Mutating a minibinder against an Actinomycetes anti-sigma factor antagonist

Target sequence: MSTTAGFAATAFPSQPWESHTARFTAHRGATAAVVSASGELDASNANQLADYVVRCAASTKSLVVDLSGVEFFGTAGFSALHTINVRCAGADVRWAVVPSHAVSRLLRICDPDKTLPIAESVTEGLADNEEPRRLLQLIAQSR

Starting binder sequence: DEEIKKSILRDLKNEGVEKFIKSMKNKIKFLRKEYSSEKAKEKLEKFYKSAKRIKKLFKKALKEN

The predicted pose of the binder on its target:
């Protein structure tokens, strides 16, 4: 009987989230979760993206949000990324976002200080997340 | 940037500026109440600054309507 594992699997989305303009999917790996989105991210679906991502993050310490399939990315999508950033920090989940061209253009203007964690690919994002404790440990020792 | 202006104007057309800004402010207020760790506070401060930047971009895009 796998009550705890079944509950975690129920919390992790087993089906895509879909609308006329966007589709979200998720995959849970051994050490991380990956959420992929395609289509258009705007005010009609940005909150749903943030919620979908946070649900995926609830059972993991590492998360990559792959937006490489996103063809339109508005300020509502940007707000969703910041919401994810706050929630992951609060839950001690390491994360990164893989941008599309549309996402990159908006981030260049709206996030000029590069406060959101960008990775160039899902593989890079997963690798970046795997080593963050060593960096934090080194920073703590130097103080 | 012309791409950013087009994106902002599309958002305005779809949702109205006041509703969008109010929604963002409410999200920030909610997150402030839910998270007290220093890591979360740092990210929330950055979110707040970004929201202010976007508000200025909206105001510029709407000037002289």
């Amino acid at each position: 009987m796998s009550t705890t594992a079944g509950f975690a699997a129920t919390a992790f989305p087993s089906q895509p989230w879909e609308s006329h303009t966007a589709r979200f999917t998720a995959h849970r790996g051994a050490t991380a979760a990956v959420v992929s989105a395609s289509g258009e991210l705007d005010a009609s679906n940005a909150n749903q993206l943030a919620d979908y991502v946070v649900r995926c993050a609830a059972s993991t310490k590492s998360l990559v949000v792959d937006l490489s399939g996103v063809e339109f990315f508005g300020t509502a999508g940007f707000s969703a990324l910041h919401t994810i950033n706050v929630r992951c920090a609060g839950a001690d989940v390491r994360w990164a976002v893989v941008p599309s061209h549309a996402v990159s253009r908006l981030l260049r203007i709206c996030d000029p200080d590069k406060t959101l964690p960008i990775a160039e690919s899902v593989t890079e994002g997963l690798a970046d997340n795997e080593e963050p404790r060593r960096l934090l440990q080194l920073i703590a020792q130097s103080r | 940037d012309e791409e950013i202006k087009k994106s902002i104007l599309r958002d305005l057309k779809n949702e109205g500026v006041e509703k969008f800004i109010k929604s963002m402010k409410n999200k920030i207020k909610f997150l402030r109440k839910e998270y007290s760790s220093e890591k979360a506070k740092e990210k929330l401060e950055k979110f707040y600054k970004s929201a202010k930047r976007i508000k200025k971009l909206f105001k510029k895009a709407l000037k002289e309507n």

The site on this anti-sigma factor antagonist centres on a helix running through Thr75, Phe78, Ser79, His82 and Val86. Beside it lie loop residues such as Phe72 and Asp92, and another helix bearing Arg105, Ile109 and Cys110. The binder has three helices and 65 residues, so higher numbers always belong to the target, and lower ones are the binder's unless stated. All structures and binding effects here are inferred by computation, not measured.

1. Does Ile4Gly/Ser37Asp/Ala40Val/Ser50Ala give better affinity than the working design, for now the starting sequence? No, predicted affinity is about equal, and the mutant is set aside. Ala50 still rests against Phe78 and His82 but lacks the hydroxyl that hydrogen-bonds to His82. Gly4 gives up most of the contact with Leu106 and Ile109, while Val40 gains packing against Ala89. These changes may be minor, or they may cancel.

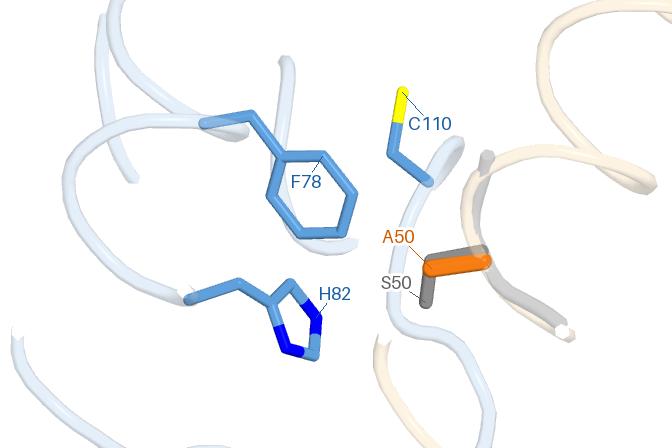
Ser50Ala is shown with the old side chain in gray, the new one in orange, and target residues Phe78, His82 and Cys110 in blue. The close-ups each come from a single predicted structure, whose polar contacts are dashed; the discussion ignores those that don't recur across predictions.

2. Which direction does affinity move with Phe20Leu/Lys46Glu/Arg53Ala/Ile54Met? It is predicted to stay put, so the working design stands. Ala53 loses arginine's hydrogen bond to the Ile109 backbone and its contact with Pro112, and Leu20 keeps Thr75 but loses Ala76. Met54 adds a contact with Cys110, perhaps compensating.

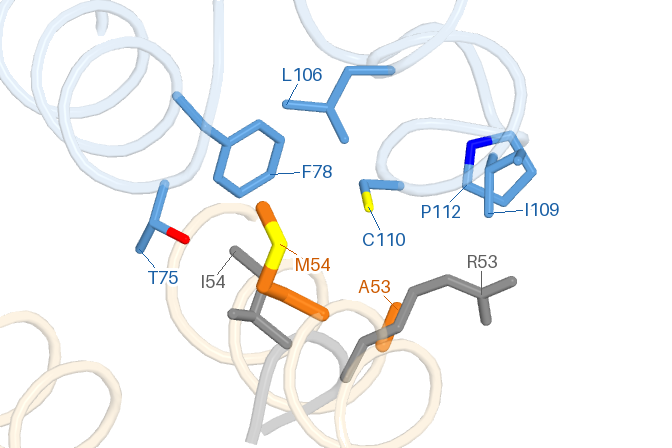
Ile54Met and Arg53Ala are shown near target Thr75, Phe78, Ile109, Cys110 and Pro112.

3. Is Phe47Leu an upgrade? No, it is a large predicted downgrade. Phe47, in the binder's third helix, lies against both Ser79 and His82, whereas leucine reaches only His82. As this is the sole mutation, it suggests that hydrophobicity is not enough here and that a broad, flat ring suits the surface.

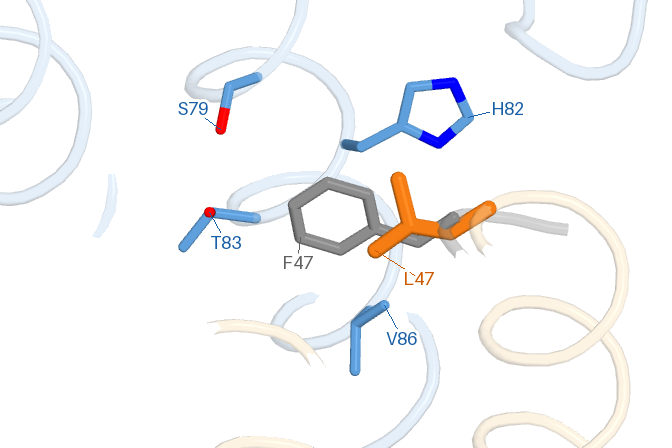
Phe47Leu is shown facing target Ser79, His82, Thr83 and Val86.

4. Does Ser7Ala/Met24Ala/Leu44Lys/Phe58Tyr bind more tightly or more loosely than the working design? More loosely, by prediction. Position 7 leaves Phe72, and positions 24 and 58 lose their faint contacts with Ser79 and Thr75. Lys44 still meets Val86 but brings a charge to a nonpolar neighbour, a plausible cost that this mutant cannot isolate.

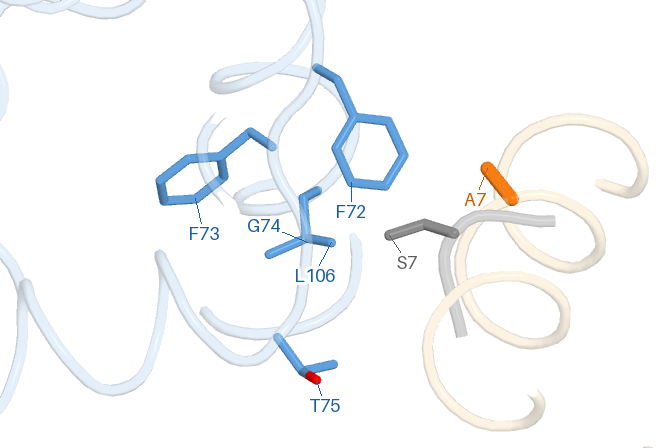
Ser7Ala is shown near target Phe72, Thr75 and Leu106.

5. Does Asp11Gln/Glu15Gly/Leu31Phe/Ser37Ala improve affinity? No, computed affinity is much poorer. Asp11, in the first helix, makes two hydrogen bonds to Thr75, and glutamine keeps only the one to the backbone. Gly15 loses the target's Ala43, while the bulkier Phe31 adds Arg87 to its contacts with Thr83 and Val86. The missing hydrogen bond is one possible cause.

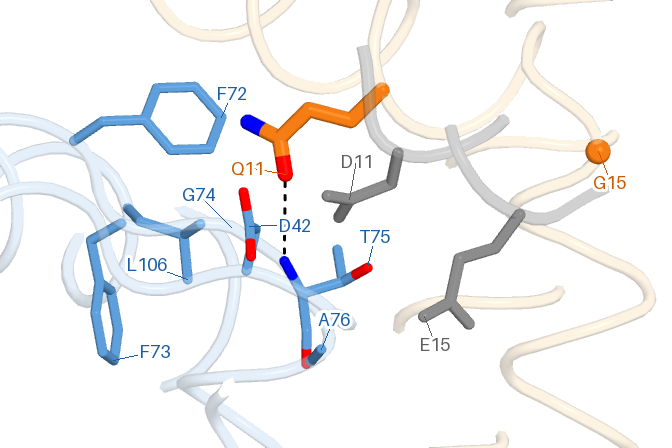
Asp11Gln and Glu15Gly are shown with target residues Asp42, Phe72, Gly74 and Thr75.

6. Which way does affinity move with Ser7Trp? Essentially nowhere in the prediction, and serine stays. The large indole keeps the Phe72 contact and extends to Arg105 and Leu106, so covering more target surface does not necessarily help.

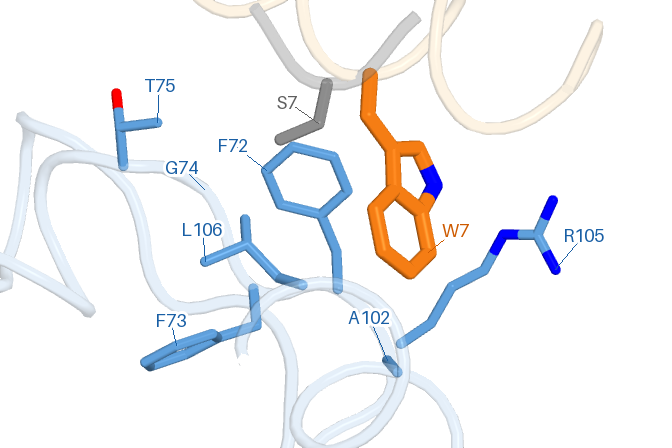
Ser7Trp is shown among target Phe72, Arg105 and Leu106.

7. Is Ile54Val an upgrade? No, it is more of a predicted sidegrade, and is not kept. The smaller side chain stays on Phe78 and trades Thr75 for Cys110. This third-helix position seems to accept hydrophobic residues of different sizes.

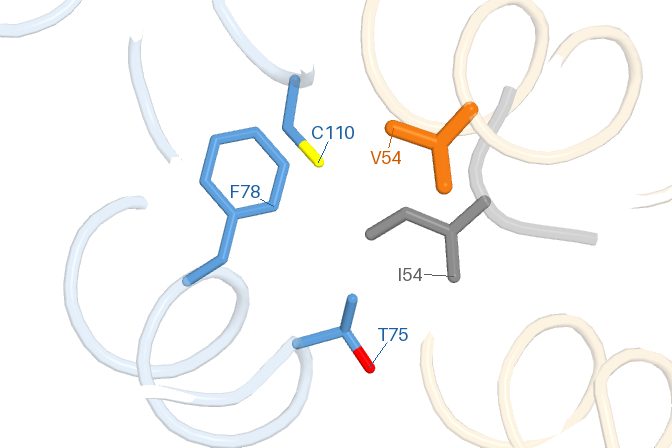
Ile54Val is shown with target Thr75, Phe78 and Cys110.

8. Is binding tighter or looser with Ile8Ala/Leu31Ile/Lys39Ile/Ala40Leu? It is expected to be far looser. The mutant cannot be placed reliably on the target, so its contacts are unknown. Ile39 lacks the charge for the former salt bridge to Asp92, and positions 31 and 40 change shape beside Val86, but the cause remains open.

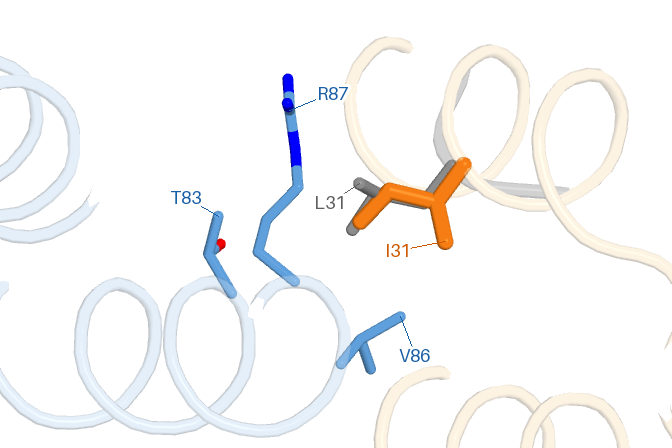
Leu31Ile is shown with target Thr83, Val86 and Arg87.

9. Does Glu15Trp/Leu31His/Phe47Tyr/Arg53Asn give better affinity than the working design? No, predicted affinity is much poorer, and no trustworthy bound arrangement emerges to explain why. A polar histidine may be unwelcome where Leu31 meets Thr83 and Val86, but all four mutations replace interface residues.

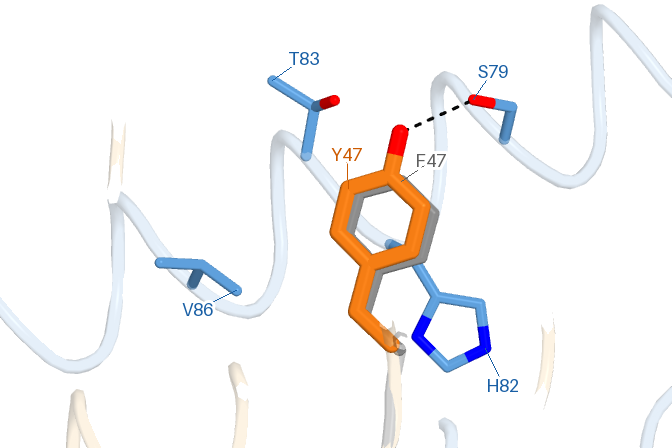
Phe47Tyr is shown with target Ser79, His82, Thr83 and Val86.

10. Which direction does affinity take with Glu15Asp/Val17Ala/Phe20Ile/Phe47Tyr? Upward, by prediction, and this mutant becomes the working design. Tyr47 preserves the ring's contacts with Ser79 and His82 and adds a hydrogen bond to Ser79. Elsewhere, Arg10 gains a salt bridge to the target's Asp42, and Met24 settles against Ser79. Asp15 and Ile20 only graze the target, and Ala17 makes no lasting contact. The new polar bonds may help, but no single mutation can take the credit.

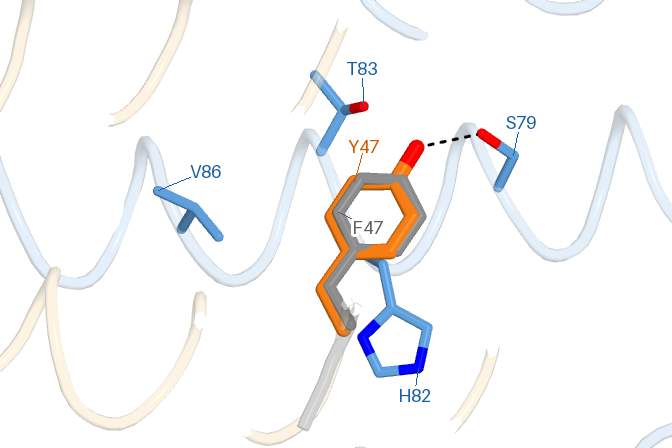
Phe47Tyr is shown beside target Ser79, His82, Thr83 and Val86.

11. Is Leu44Ile an upgrade? Yes, a predicted upgrade, and it joins the working design. Both isomers lie against Val86 from the third helix, and Leu31 actually loses its contact with Thr83, so the contacts do not explain the gain. Branching nearer the backbone may simply fit better.

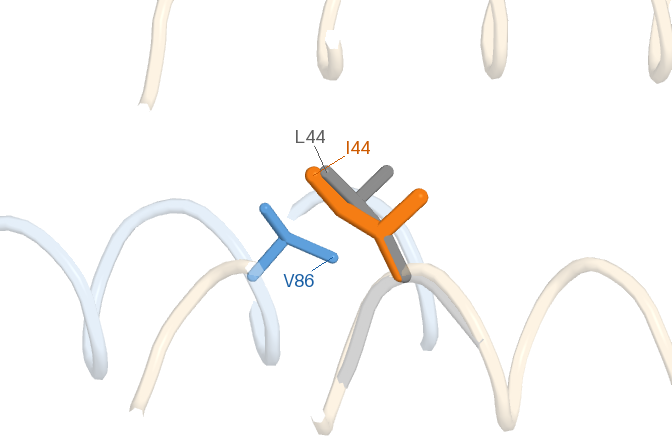
Leu44Ile is shown next to target Val86.

12. Does Ile20Phe/Glu34Gln/Ile44Thr/Lys46Arg bind more tightly or more loosely? Much more loosely, as modelled. Phe20 regains Thr75 and Ala76, Arg46 adds a hydrogen bond to the Thr115 backbone, and position 34 stays off the interface. The smaller, polar Thr44, however, only brushes Val86, which makes lost hydrophobic packing a likely contributor.

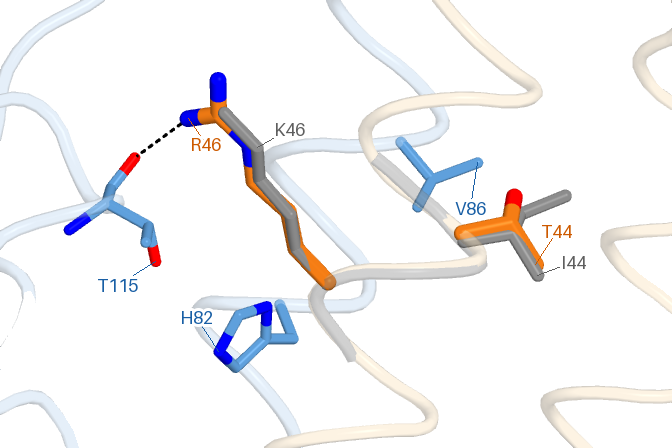
Lys46Arg and Ile44Thr are shown with target His82, Val86 and Thr115.

13. Does Ile4Phe/Ser7Tyr/Asp11Ser/Arg53Met give better affinity? No, computed affinity is poorer. Phe4, Tyr7 and Met53 retain their predecessors' contacts. Ser11 keeps both hydrogen bonds to Thr75 but loses the negative charge and the packing against Gly74 and Thr75, while Arg10 loses its salt bridge to the target's Asp42. Either change could matter.

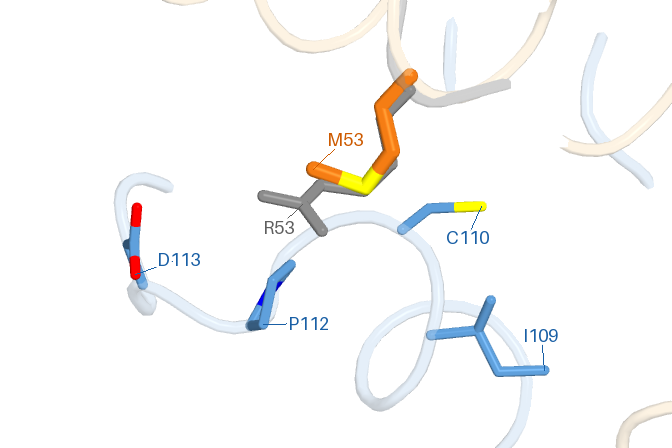
Arg53Met is shown with target Ile109, Cys110, Pro112 and Asp113.

14. Which way does affinity move with the binder mutation Ala40Glu? Downward, according to the prediction. Alanine only skims Val86, Ala89 and Gly90. Glutamate presses against Val86 and Gly90, while Tyr35 loses Gly90 and Met24 loses Thr75. A carboxylate probably suits this tight, largely nonpolar spot poorly.

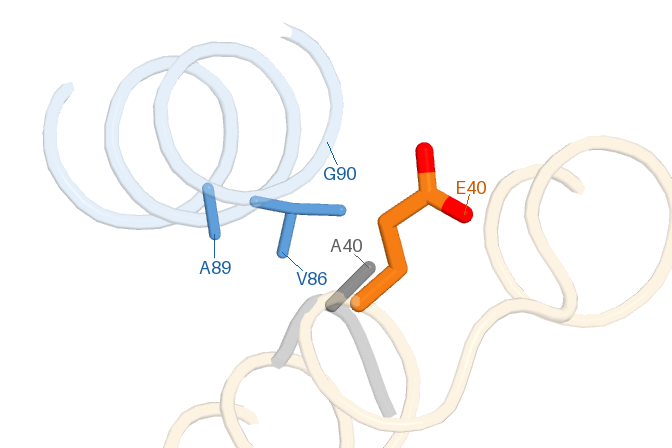
Binder mutation Ala40Glu is shown with target Val86, Ala89 and Gly90.

15. Is Asp1Ser/Ser7Ala/Tyr47Phe/Ile54Leu an upgrade? No, it is a predicted sidegrade, and the working design stays. Phe47 gives up the hydrogen bond to Ser79 but still covers Ser79 and His82. Ala7 leaves Phe72, and Leu54 keeps only Thr75. That these losses are tolerated suggests the ring at 47 matters more than its hydroxyl.

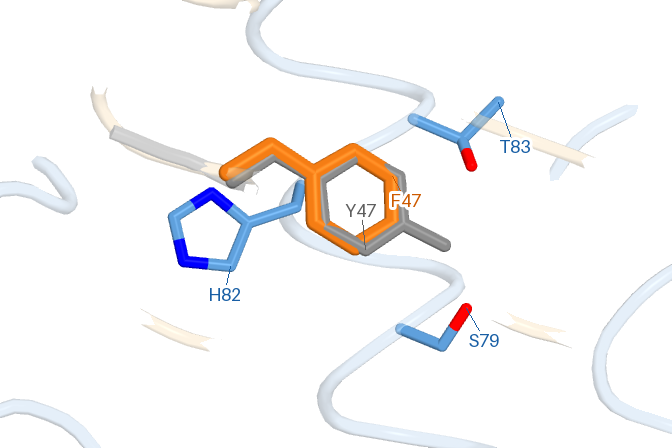
Tyr47Phe is shown with target Ser79, His82 and Thr83.

16. Does Glu3Phe/Ile44Lys/Tyr47His/Leu57Val bind more tightly or more loosely than the working design? Far more loosely, by prediction. Its position on the target is too uncertain for contacts to be read. A charge beside Val86 and a smaller, more polar ring at 47 are reasonable suspects, though the residues that meet Arg105 and Ile109 change too.

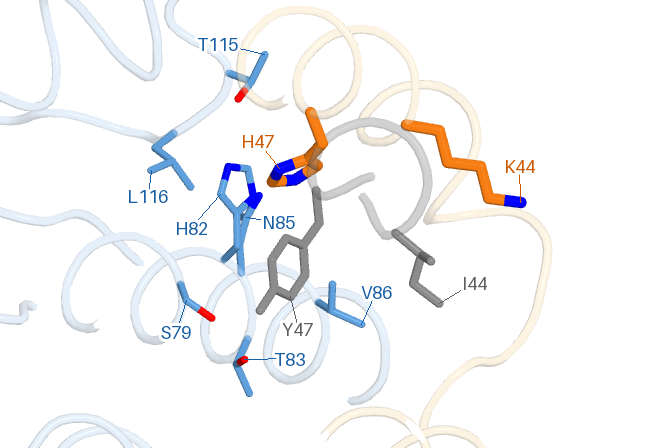
Tyr47His and Ile44Lys, with the mutant laid onto the earlier design's pose, are shown near target Ser79, His82 and Val86.

The best design overall is mutant 11, which carries Glu15Asp/Val17Ala/Phe20Ile/Leu44Ile/Phe47Tyr. It is predicted to bind better than the starting design, and its interface is modelled with confidence.

Final binder sequence: DEEIKKSILRDLKNDGAEKIIKSMKNKIKFLRKEYSSEKAKEKIEKYYKSAKRIKKLFKKALKEN

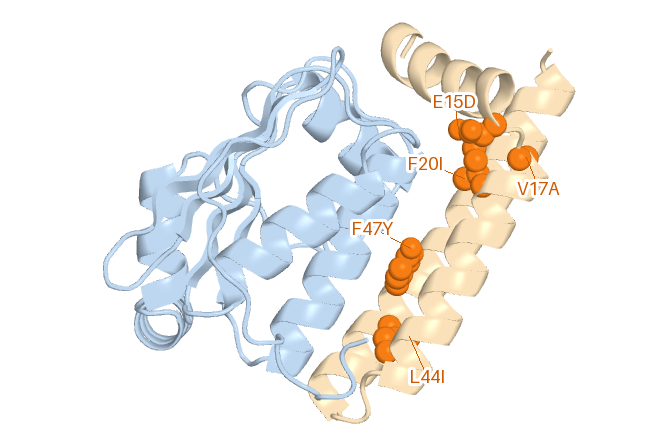
The final complex is shown with the target in pale blue, the binder in pale orange, and side chains that differ from the start as orange spheres.

The predictions favor a binder that fits closely along the target helix from Thr75 to Gly90. Single mutations give the clearest guidance: an aromatic ring rather than leucine at binder position 47, over Ser79 and His82, and isoleucine rather than leucine at 44, against Val86. Either tyrosine or phenylalanine appears to serve at 47. Combined mutations suggest, less firmly, keeping Asp11 on Thr75 and Leu31 on Val86. Salt bridges from Arg10 and Lys39 flank the modelled interface, though neither is tested alone.

Position 54, by Phe78, appears to tolerate several hydrophobic side chains, and extra bulk at 7 brings no predicted gain. The predictions argue against glutamate at binder position 40 and, more tentatively, lysine or threonine at 44 and histidine at 47. Positions 31, 40 and 44, which surround Val86, seem best kept nonpolar.